The target is a putative SUI1 translation initiation factor from a eukaryote, a member of the family that helps the ribosome choose its start codon. The sequence may cover only one domain of the protein.

Target sequence: MFFGFDTEGIKDPFKQIGSVDNGSSASRIVHIRNHQRNGRKSVTTVQGLEESLDLKKMVRALKKEFSCNGTIIAHAEHGSIIQLQGDKRQDVVKFLEREKLVTPDQIRIHGA

The binder is a nanobody, a single antibody domain that meets its target mainly through three loops, CDR1, CDR2 and CDR3. Its residues are numbered sequentially along the chain shown.

Starting binder sequence: QVQLQESGGGLVQAGGSLRLSCAVSGSFSAPTDVDWYRQAPGKQRELVASLILGEGTEYADSVKGRFTITRDNAKNTVYLQMNSLKPEDTAVYYCHAEVVIIGPDVRYYNYWGQGTQVTVSS

Predicted starting complex, target first:
Amino acid sequence: MFFGFDTEGIKDPFKQIGSVDNGSSASRIVHIRNHQRNGRKSVTTVQGLEESLDLKKMVRALKKEFSCNGTIIAHAEHGSIIQLQGDKRQDVVKFLEREKLVTPDQIRIHGA
Amino acid sequence: QVQLQESGGGLVQAGGSLRLSCAVSGSFSAPTDVDWYRQAPGKQRELVASLILGEGTEYADSVKGRFTITRDNAKNTVYLQMNSLKPEDTAVYYCHAEVVIIGPDVRYYNYWGQGTQVTVSS
Repeated sequence: MFFGFDTEGIKDPFKQIGSVDNGSSASRIVHIRNHQRNGRKSVTTVQGLEESLDLKKMVRALKKEFSCNGTIIAHAEHGSIIQLQGDKRQDVVKFLEREKLVTPDQIRIHGA
Repeated sequence: QVQLQESGGGLVQAGGSLRLSCAVSGSFSAPTDVDWYRQAPGKQRELVASLILGEGTEYADSVKGRFTITRDNAKNTVYLQMNSLKPEDTAVYYCHAEVVIIGPDVRYYNYWGQGTQVTVSS
């Protein structure tokens, strides 16, 4: 809704106009993991989002919506990952589907 | 491969201040959390302050309003400013860091420093 669901991307606040969809994008898997930690809140990671997305804008939106700490870590080979404080796996799935950033078969949720 | 170096401990009078430093070095993608723990003789190690995902802060109730954790991103160093020190703050203070390594998986590793003594005399 809020993030450019005025269909197919021209007003998508997270996707650049003119991005090319190809078979590689359709086969891409977004991995959502939760890292449990003793005596402190867990960390949720989101890995595999397309580099054409404005991940800084996305993280700001996620932090505001989930009221949590969050950051981006860049990686030269494996791309950037998003970290969020707490177990936000289900909330991230809802966000990605609502914003039409991935299809449900592109999402892999790890852990219980 | 990852090293934590604490510094800044010492002897101080009650009501005084100290600033502890924890420098994080080595091979990792990023620090996730950097924490300060303390352990007084005969007691269990307790969490004092946390810097969470490089920006969030949390404190033990016993130090709120007196201690402040901050970060220097350029130096990968985290500080604990300790004001209005009390004799019950006497302890060995340990830096703890969780770092992330990004590959096909994402993995987290935990490291501890050797500790620095803080002694608060009345």

All structures and binding effects reported here are computed, and none has been measured.

In its modelled pose, the starting design sits on a face of the target built from strands and their neighbouring loops. One part of this face is basic, with R33 on a strand and R37 and R40 on a loop. Another is greasier, with I73 and I81 on strands and H75 and H78 on loops close by. The binder's acids answer the basic part: D33 and D35 in CDR1 form salt bridges with R37 and R40, while E98 and D105 in CDR3 pair with R37 and R33. V100, I102 and V106 in CDR3 cover the isoleucines. Y108, also in CDR3, packs against target H35 and T45 and hydrogen-bonds to Q83. CDR2 holds the edge, where I52 and L53 lie against Q85 and its neighbours, and E55 pairs with K63 and hydrogen-bonds to the backbone of G70. In each round, substitutions are made in the best design so far, called the parent.

Under I52P, binding to the target is predicted to be much worse, and the parent stays as it is. I52 is a CDR2 residue whose side chain packs on target Q85. With proline there, the model finds no placement it can trust, so no replacement contacts can be read. A likely reason is that proline stiffens the loop backbone while offering less greasy surface than isoleucine.

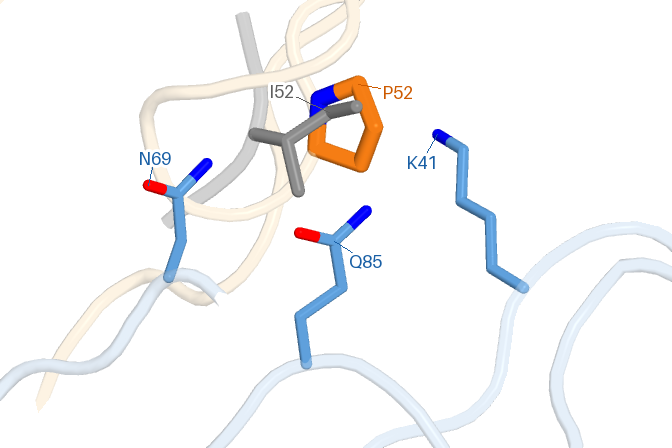
I52P in CDR2, with the old side chain in gray, the new one in orange and target residues K41, N69 and Q85 in blue. These views use one predicted model apiece and draw its polar contacts as dashes; the text follows the consensus of the predictions, so the two can differ.

L53Y and P104Q, made together, are worth a look, because the pair is predicted to impair binding to the target severely. The parent is kept. L53 in CDR2 packs on target N69, Q83, L84 and Q85, and P104 in CDR3 packs on H78. The model gives no dependable pose for the double variant, so the fate of either contact is unclear. Tyrosine is larger and more polar than leucine, and glutamine more polar than proline; either change could plausibly disturb the fit, and this round cannot separate them.

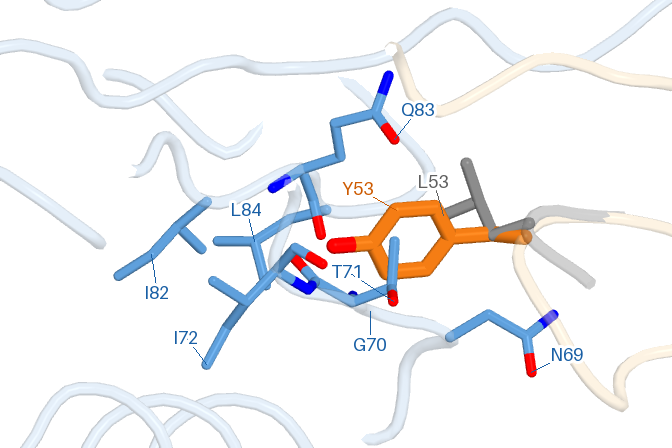
L53Y in CDR2, laid onto the earlier design's pose, with target residues N69, G70, T71, I72, I82, Q83 and L84.

The E55Y variant's affinity probably sinks far below the parent's, so the substitution is dropped. E55 sits in CDR2, where its acidic side chain forms a salt bridge with target K63 and a hydrogen bond to the backbone of G70. Tyrosine carries no negative charge and cannot keep the salt bridge. That loss probably contributes, although the variant has no reliable pose from which to see what tyrosine does instead.

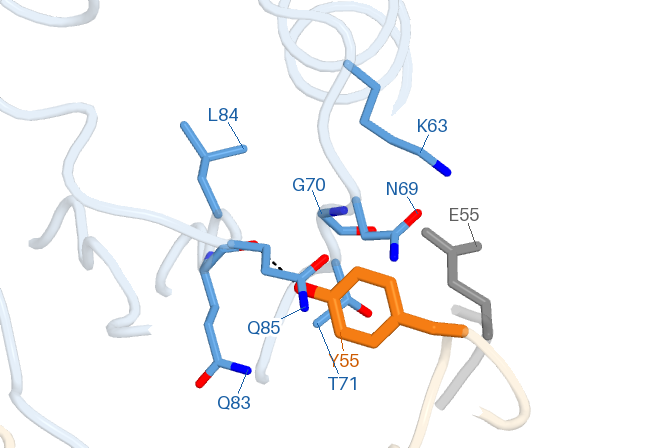
E55Y in CDR2, with target residues K63, N69, G70, T71, Q83, L84 and Q85.

The V106R variant is compared with the parent, and its predicted binding is judged worse. The parent carries on unchanged. V106 is a small, greasy CDR3 residue that packs on target I81. Arginine leaves that isoleucine and lies against R33 and H35 instead. The shift spreads: L53 and V100 pick up new packing, but A30, I52 and E98 lose theirs on I73, Q85 and R37. Placing a positive charge beside R33 is probably unfavorable, since like charges repel.

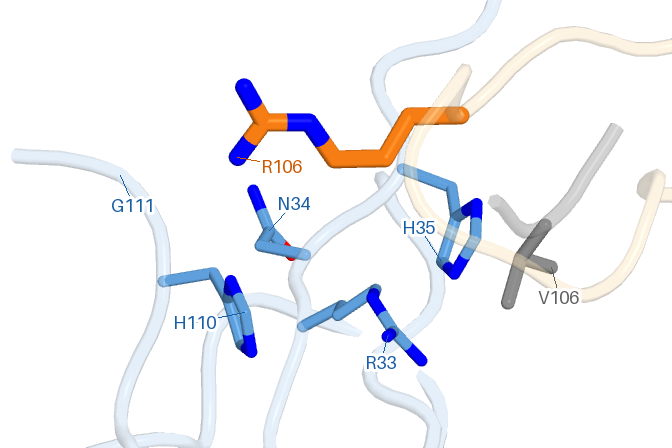
V106R in CDR3, with the old binder laid onto the new pose and target residues R33, N34, H35, H110 and G111.

Effect on predicted affinity, Y108K: strongly detrimental. The parent is retained. Y108, in CDR3, combines two roles, packing its ring on target H35 and T45 and hydrogen-bonding to Q83. Lysine has no ring and brings a positive charge to a face already rich in arginine. The loss of aromatic surface is the likely problem, but the model offers no trustworthy pose in which to check the new contacts.

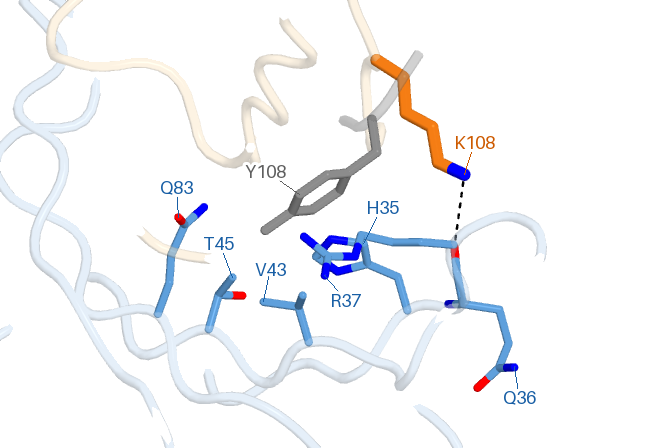
Y108K in CDR3, with target residues H35, Q36, R37, V43, T45 and Q83.

The next variant is tagged S29N; the binder is now predicted to bind the target about as well as before. With no gain, the substitution is not carried forward. S29 lies in CDR1 at the margin of the interface, with only slight contact to target I73 and H75, and asparagine touches the same two residues just as lightly. Both side chains are small and polar, which probably explains the small effect. The hydrogen bond from T32 to Q83 disappears in this model, yet predicted binding hardly moves.

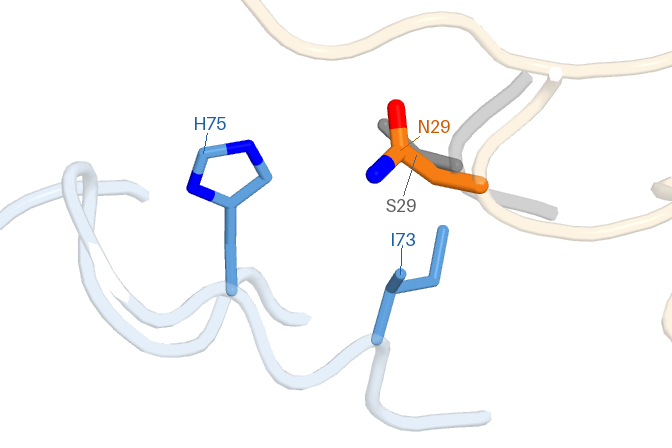
S29N in CDR1, with target residues I73 and H75.

Under I101D, binding to the target is predicted to be better, and the variant becomes the new parent. Residue 101 is in CDR3, but neither isoleucine nor aspartate makes a lasting contact with the target. Elsewhere, the backbone of P104 gains a hydrogen bond to R33, while A30 stops packing on I73. These contacts do not fully explain the gain. One possibility is that an added negative charge suits a target face rich in arginine, even without a direct salt bridge.

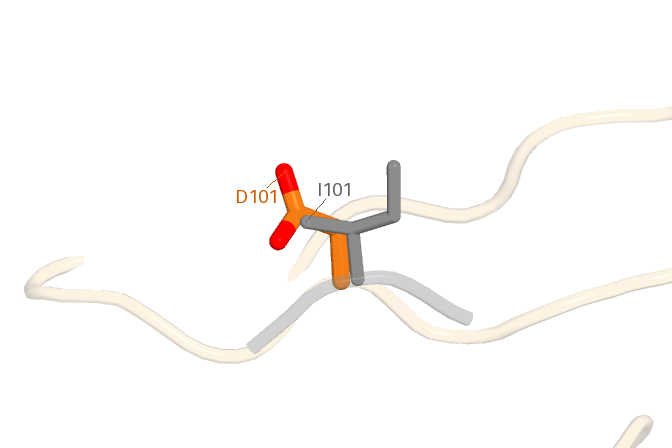
I101D in CDR3, where no target residue is close enough to be drawn.

P104Q on its own is worth a look, because it is predicted to impair binding to the target. The I101D parent remains in place. P104 now does two things in CDR3: its backbone hydrogen-bonds to target R33, and its side chain packs on H78. Glutamine keeps neither contact firmly, only brushing R33, Q47 and H78. Replacing a compact, nonpolar side chain with a longer polar one probably weakens the cover over H78.

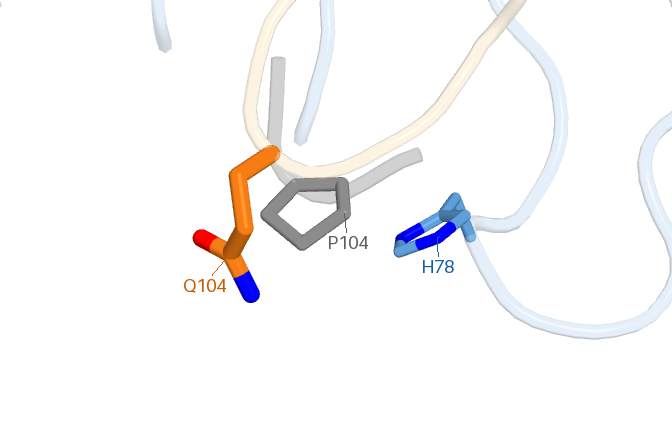
P104Q in CDR3, with target residue H78.

V100L and I102H are introduced together, and the variant's affinity probably sinks below the parent's. Neither is kept. Both positions are in CDR3 and pack on target I73; I102 also covers H75 and I81, with its backbone hydrogen-bonded to H75. L100 stays on I73 and adds H75. H102 loses both isoleucines, settling on H75 and A76 with a hydrogen bond to the backbone of A76. Backbone hydrogen bonds from G103 to Q47 and from P104 to R33 also vanish, as does the packing of P104 on H78. The polar histidine looks like a poor match for the isoleucines, though the two substitutions are not tested apart here.

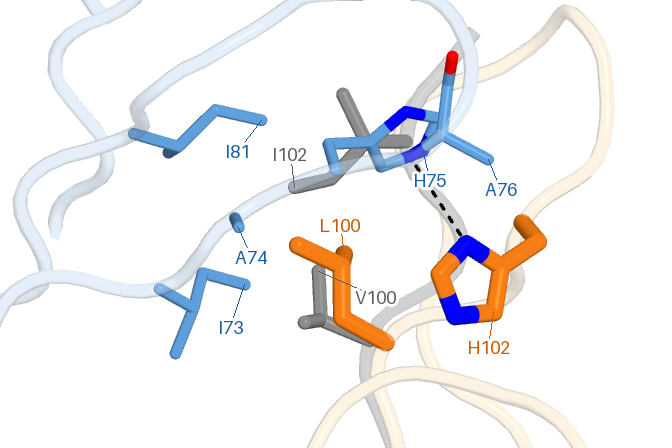
I102H and V100L in CDR3, with the old binder laid onto the new pose and target residues I73, A74, H75, A76 and I81.

The I52H variant is compared with the parent, and its predicted binding is judged much worse. The parent does not change. I52 packs on target Q85 from CDR2, whereas histidine makes only faint contact with R37, N69 and Q85. I102 gains packing on H78, which evidently does not compensate in the prediction. Histidine is more polar than isoleucine and gives up aliphatic surface, a plausible reason for the weaker hold.

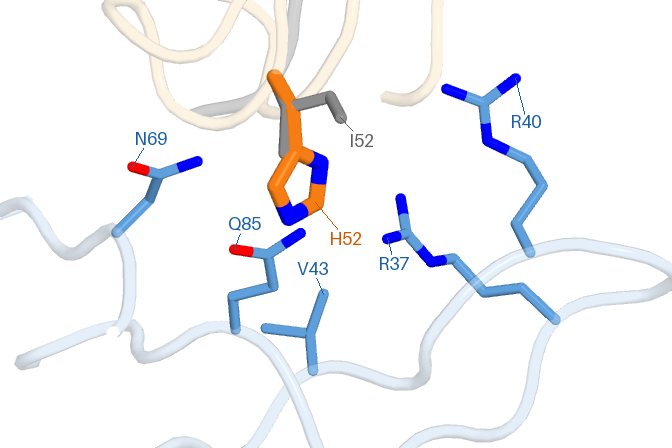
I52H in CDR2, with target residues R37, R40, V43, N69 and Q85.

Effect on predicted affinity, I52V with V106Q: strongly detrimental. The parent stands. In CDR2, V52 is shorter than isoleucine and only grazes target N69 and Q85. In CDR3, V106 packs on R33, H35 and T45 in the parent, and Q106 keeps the first two but leaves T45. Further along CDR3, V100 and I102 both come off I73, and I102 loses its backbone hydrogen bond to H75. A new hydrogen bond from Y37 to R40 and packing of I102 on T45 offset little. Less greasy surface at both positions is a likely factor, but their shares cannot be divided.

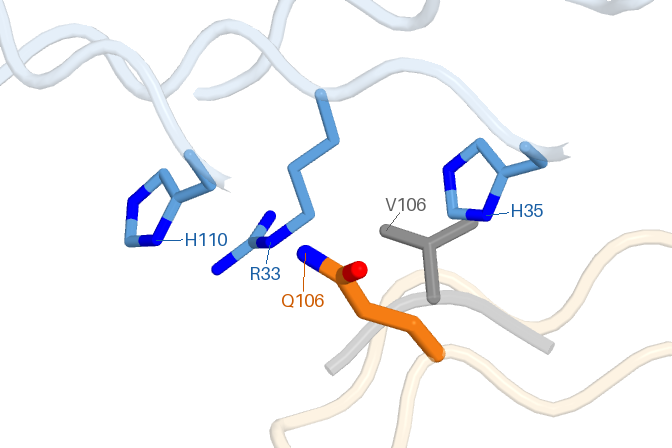
V106Q in CDR3, with the old binder laid onto the new pose and target residues R33, H35 and H110.

The next variant is tagged D35W and Y108E; the binder is now predicted to bind the target much less readily. Both substitutions are discarded. D35 in CDR1 forms a salt bridge with target R40, and Y108 in CDR3 packs on H35 and T45 while hydrogen-bonding to Q83. Tryptophan cannot supply the aspartate's charge, and glutamate cannot supply the tyrosine's ring. Either loss could hurt, but the pair comes without a dependable pose and the blame cannot be assigned.

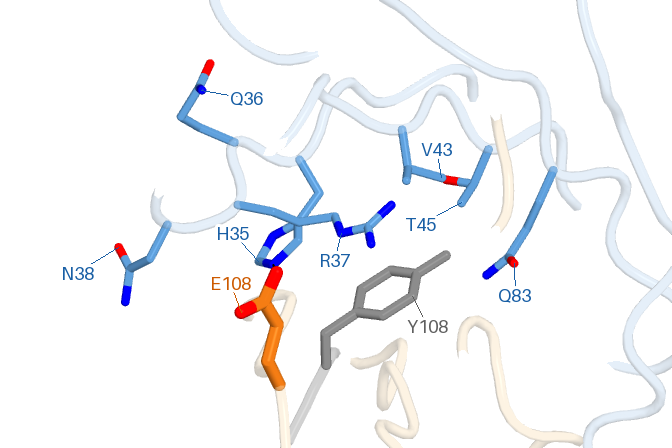
Y108E in CDR3, with target residues H35, Q36, R37, N38, V43, T45 and Q83.

Under E98W, binding to the target is predicted to be better, and this variant becomes the parent, carrying I101D with it. E98 in CDR3 forms a salt bridge with target R37 and packs on it. W98 gives up the salt bridge but packs across both R37 and R40. Nearby, D33 now packs on R40, I52 on N69 and Y108 on V43, while T32 loses its hydrogen bond to Q83. A broad aromatic side chain can stack well on arginines, which probably repays the lost charge pair.

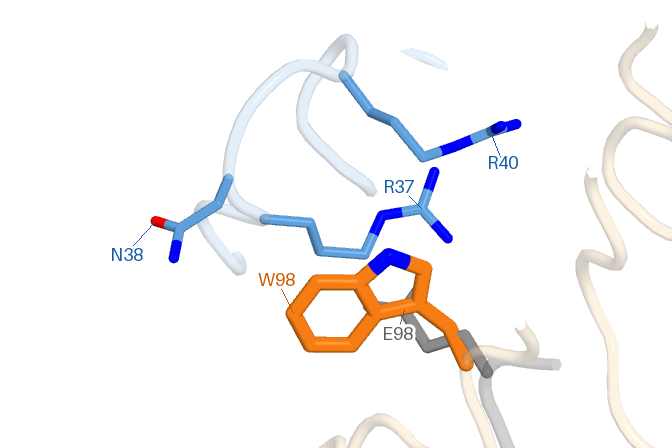
E98W in CDR3, with target residues R37, N38 and R40.

I102Y is worth a look, because it is predicted to impair binding to the target severely. The parent is left as it is. Y102 still packs on target I73, H75 and I81, as isoleucine does, but its backbone hydrogen bond moves from H75 to H78. Packing of T32 on Q83 and D33 on R40 is lost, along with the backbone hydrogen bond from G103 to Q47. The retained packing does not account for so large a drop; tyrosine's extra bulk may push the surrounding contacts out of place.

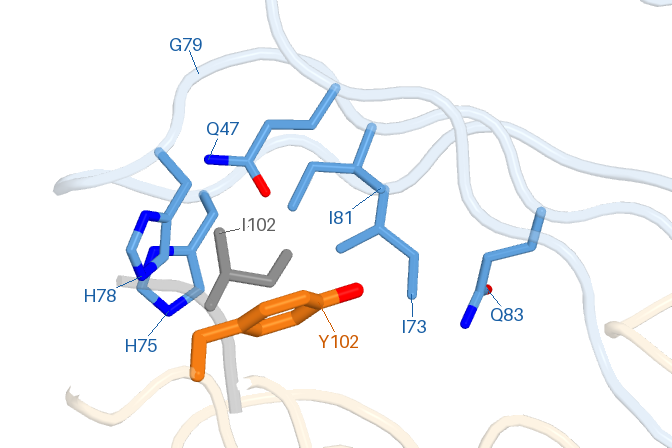
I102Y in CDR3, with target residues Q47, I73, H75, H78, G79, I81 and Q83.

G103S and P104E are made together, and the variant's affinity probably sinks below the parent's. Neither is carried forward. These are neighbours in CDR3. The backbone of S103 hydrogen-bonds to target H78 rather than to Q47, and E104 loses the backbone hydrogen bond to R33 and barely meets H78. The salt bridge between D105 and R33 goes too, as does packing of V106 on R33 and T32 on Q83. Exchanging proline's nonpolar surface for a charged side chain probably costs packing on H78, but the effect of G103S is not isolated.

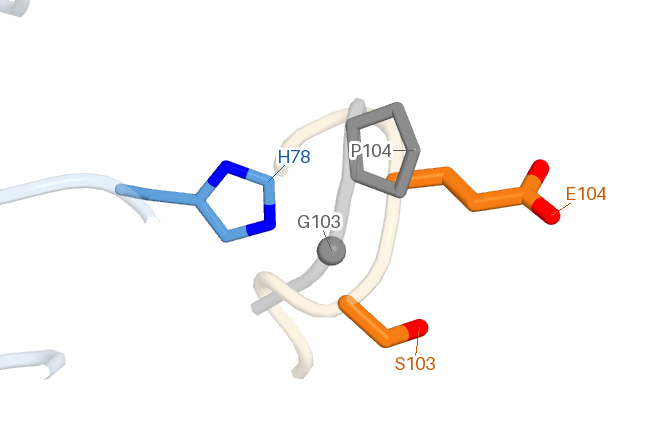
P104E and G103S in CDR3, with the old binder laid onto the new pose and target residue H78.

The V100I variant is compared with the parent, and its predicted binding is judged about equivalent. The parent is kept. V100 packs on target I73 from CDR3, and isoleucine does the same while also reaching Q83. Both side chains are aliphatic and close in size, so the greasy contact survives, and the added touch on Q83 seems to bring no clear benefit.

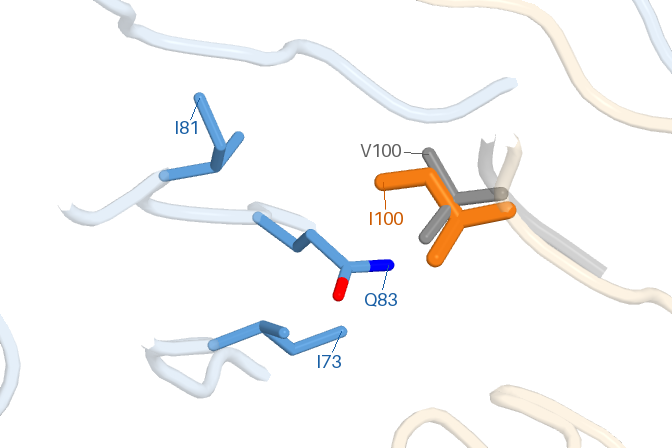
V100I in CDR3, with target residues I73, I81 and Q83.

Effect on predicted affinity, P31I with E58K: beneficial. The variant becomes the new parent. Residue 31 is in CDR1 and has no lasting target contact either way. E58 in CDR2 just touches target Q85, and K58 does not hold even that. The visible changes lie elsewhere: L53 moves from N69 to T71 and I73, Y108 adds packing on Q83, T32 leaves Q83 and I52 leaves N69. The contacts do not show why this helps, nor which substitution matters.

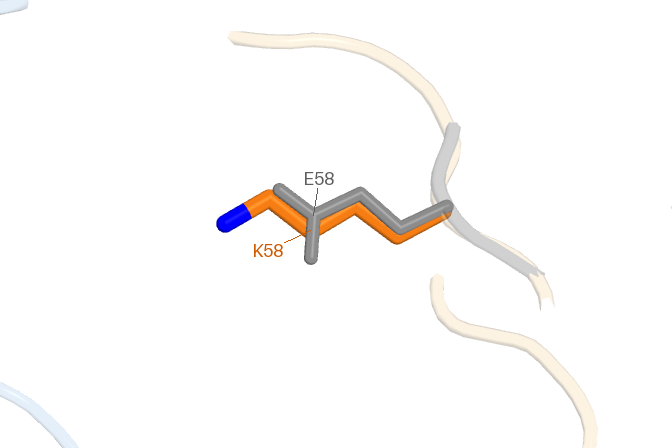
E58K in CDR2, with the old binder laid onto the new pose and no target residue close enough to be drawn.

The best design carries P31I, E58K, E98W and I101D, and is predicted to bind far better than the starting design.

Final binder sequence: QVQLQESGGGLVQAGGSLRLSCAVSGSFSAITDVDWYRQAPGKQRELVASLILGEGTKYADSVKGRFTITRDNAKNTVYLQMNSLKPEDTAVYYCHAWVVDIGPDVRYYNYWGQGTQVTVSS

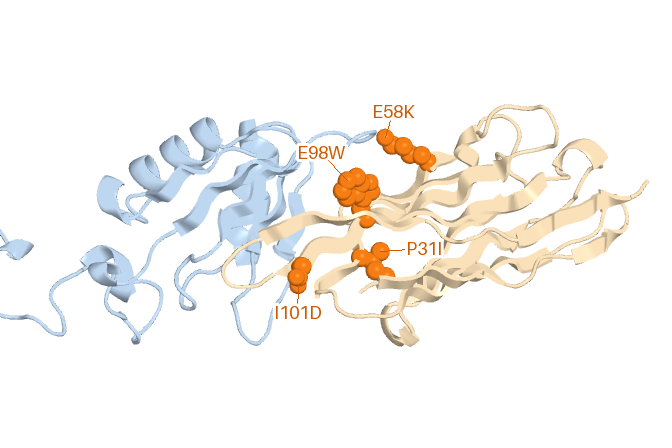
The whole final complex, with the target in pale blue, the binder in pale orange and the side chains that differ from the start as orange spheres.

For this target, the predictions favor a binder that meets the arginines with acids and one broad aromatic, and the isoleucines with compact aliphatic side chains. In the final model, D33 and D35 form salt bridges with R37 and R40, and D105 with R33. Keeping these acids is sensible, though D35 is tested only alongside Y108E and the other two are never substituted. At 98, tryptophan spread over R37 and R40 is predicted to serve better than glutamate.

In the middle of CDR3, position 102 appears to need isoleucine: tyrosine is predicted to be much worse even though its packing persists, and histidine fares poorly in company with V100L. Position 100 accepts valine or isoleucine about equally. Position 106 favors a small greasy residue, and arginine is best avoided there; the case against glutamine is less certain because it comes with I52V. Proline suits 104, where glutamine alone is predicted to weaken binding. Position 108 calls for tyrosine, whose ring and hydrogen bond lysine does not replace; glutamate does badly too, but only together with D35W.

In CDR2, isoleucine is favored at 52, with proline and histidine both strongly disfavored and valine doubtful because it is paired with V106Q. E55 also looks worth keeping, since tyrosine there is predicted to be very costly. At the margins, S29N changes little, while I101D and the combined P31I and E58K are predicted to help without lasting contacts of their own. Those gains are worth keeping, but their cause remains open.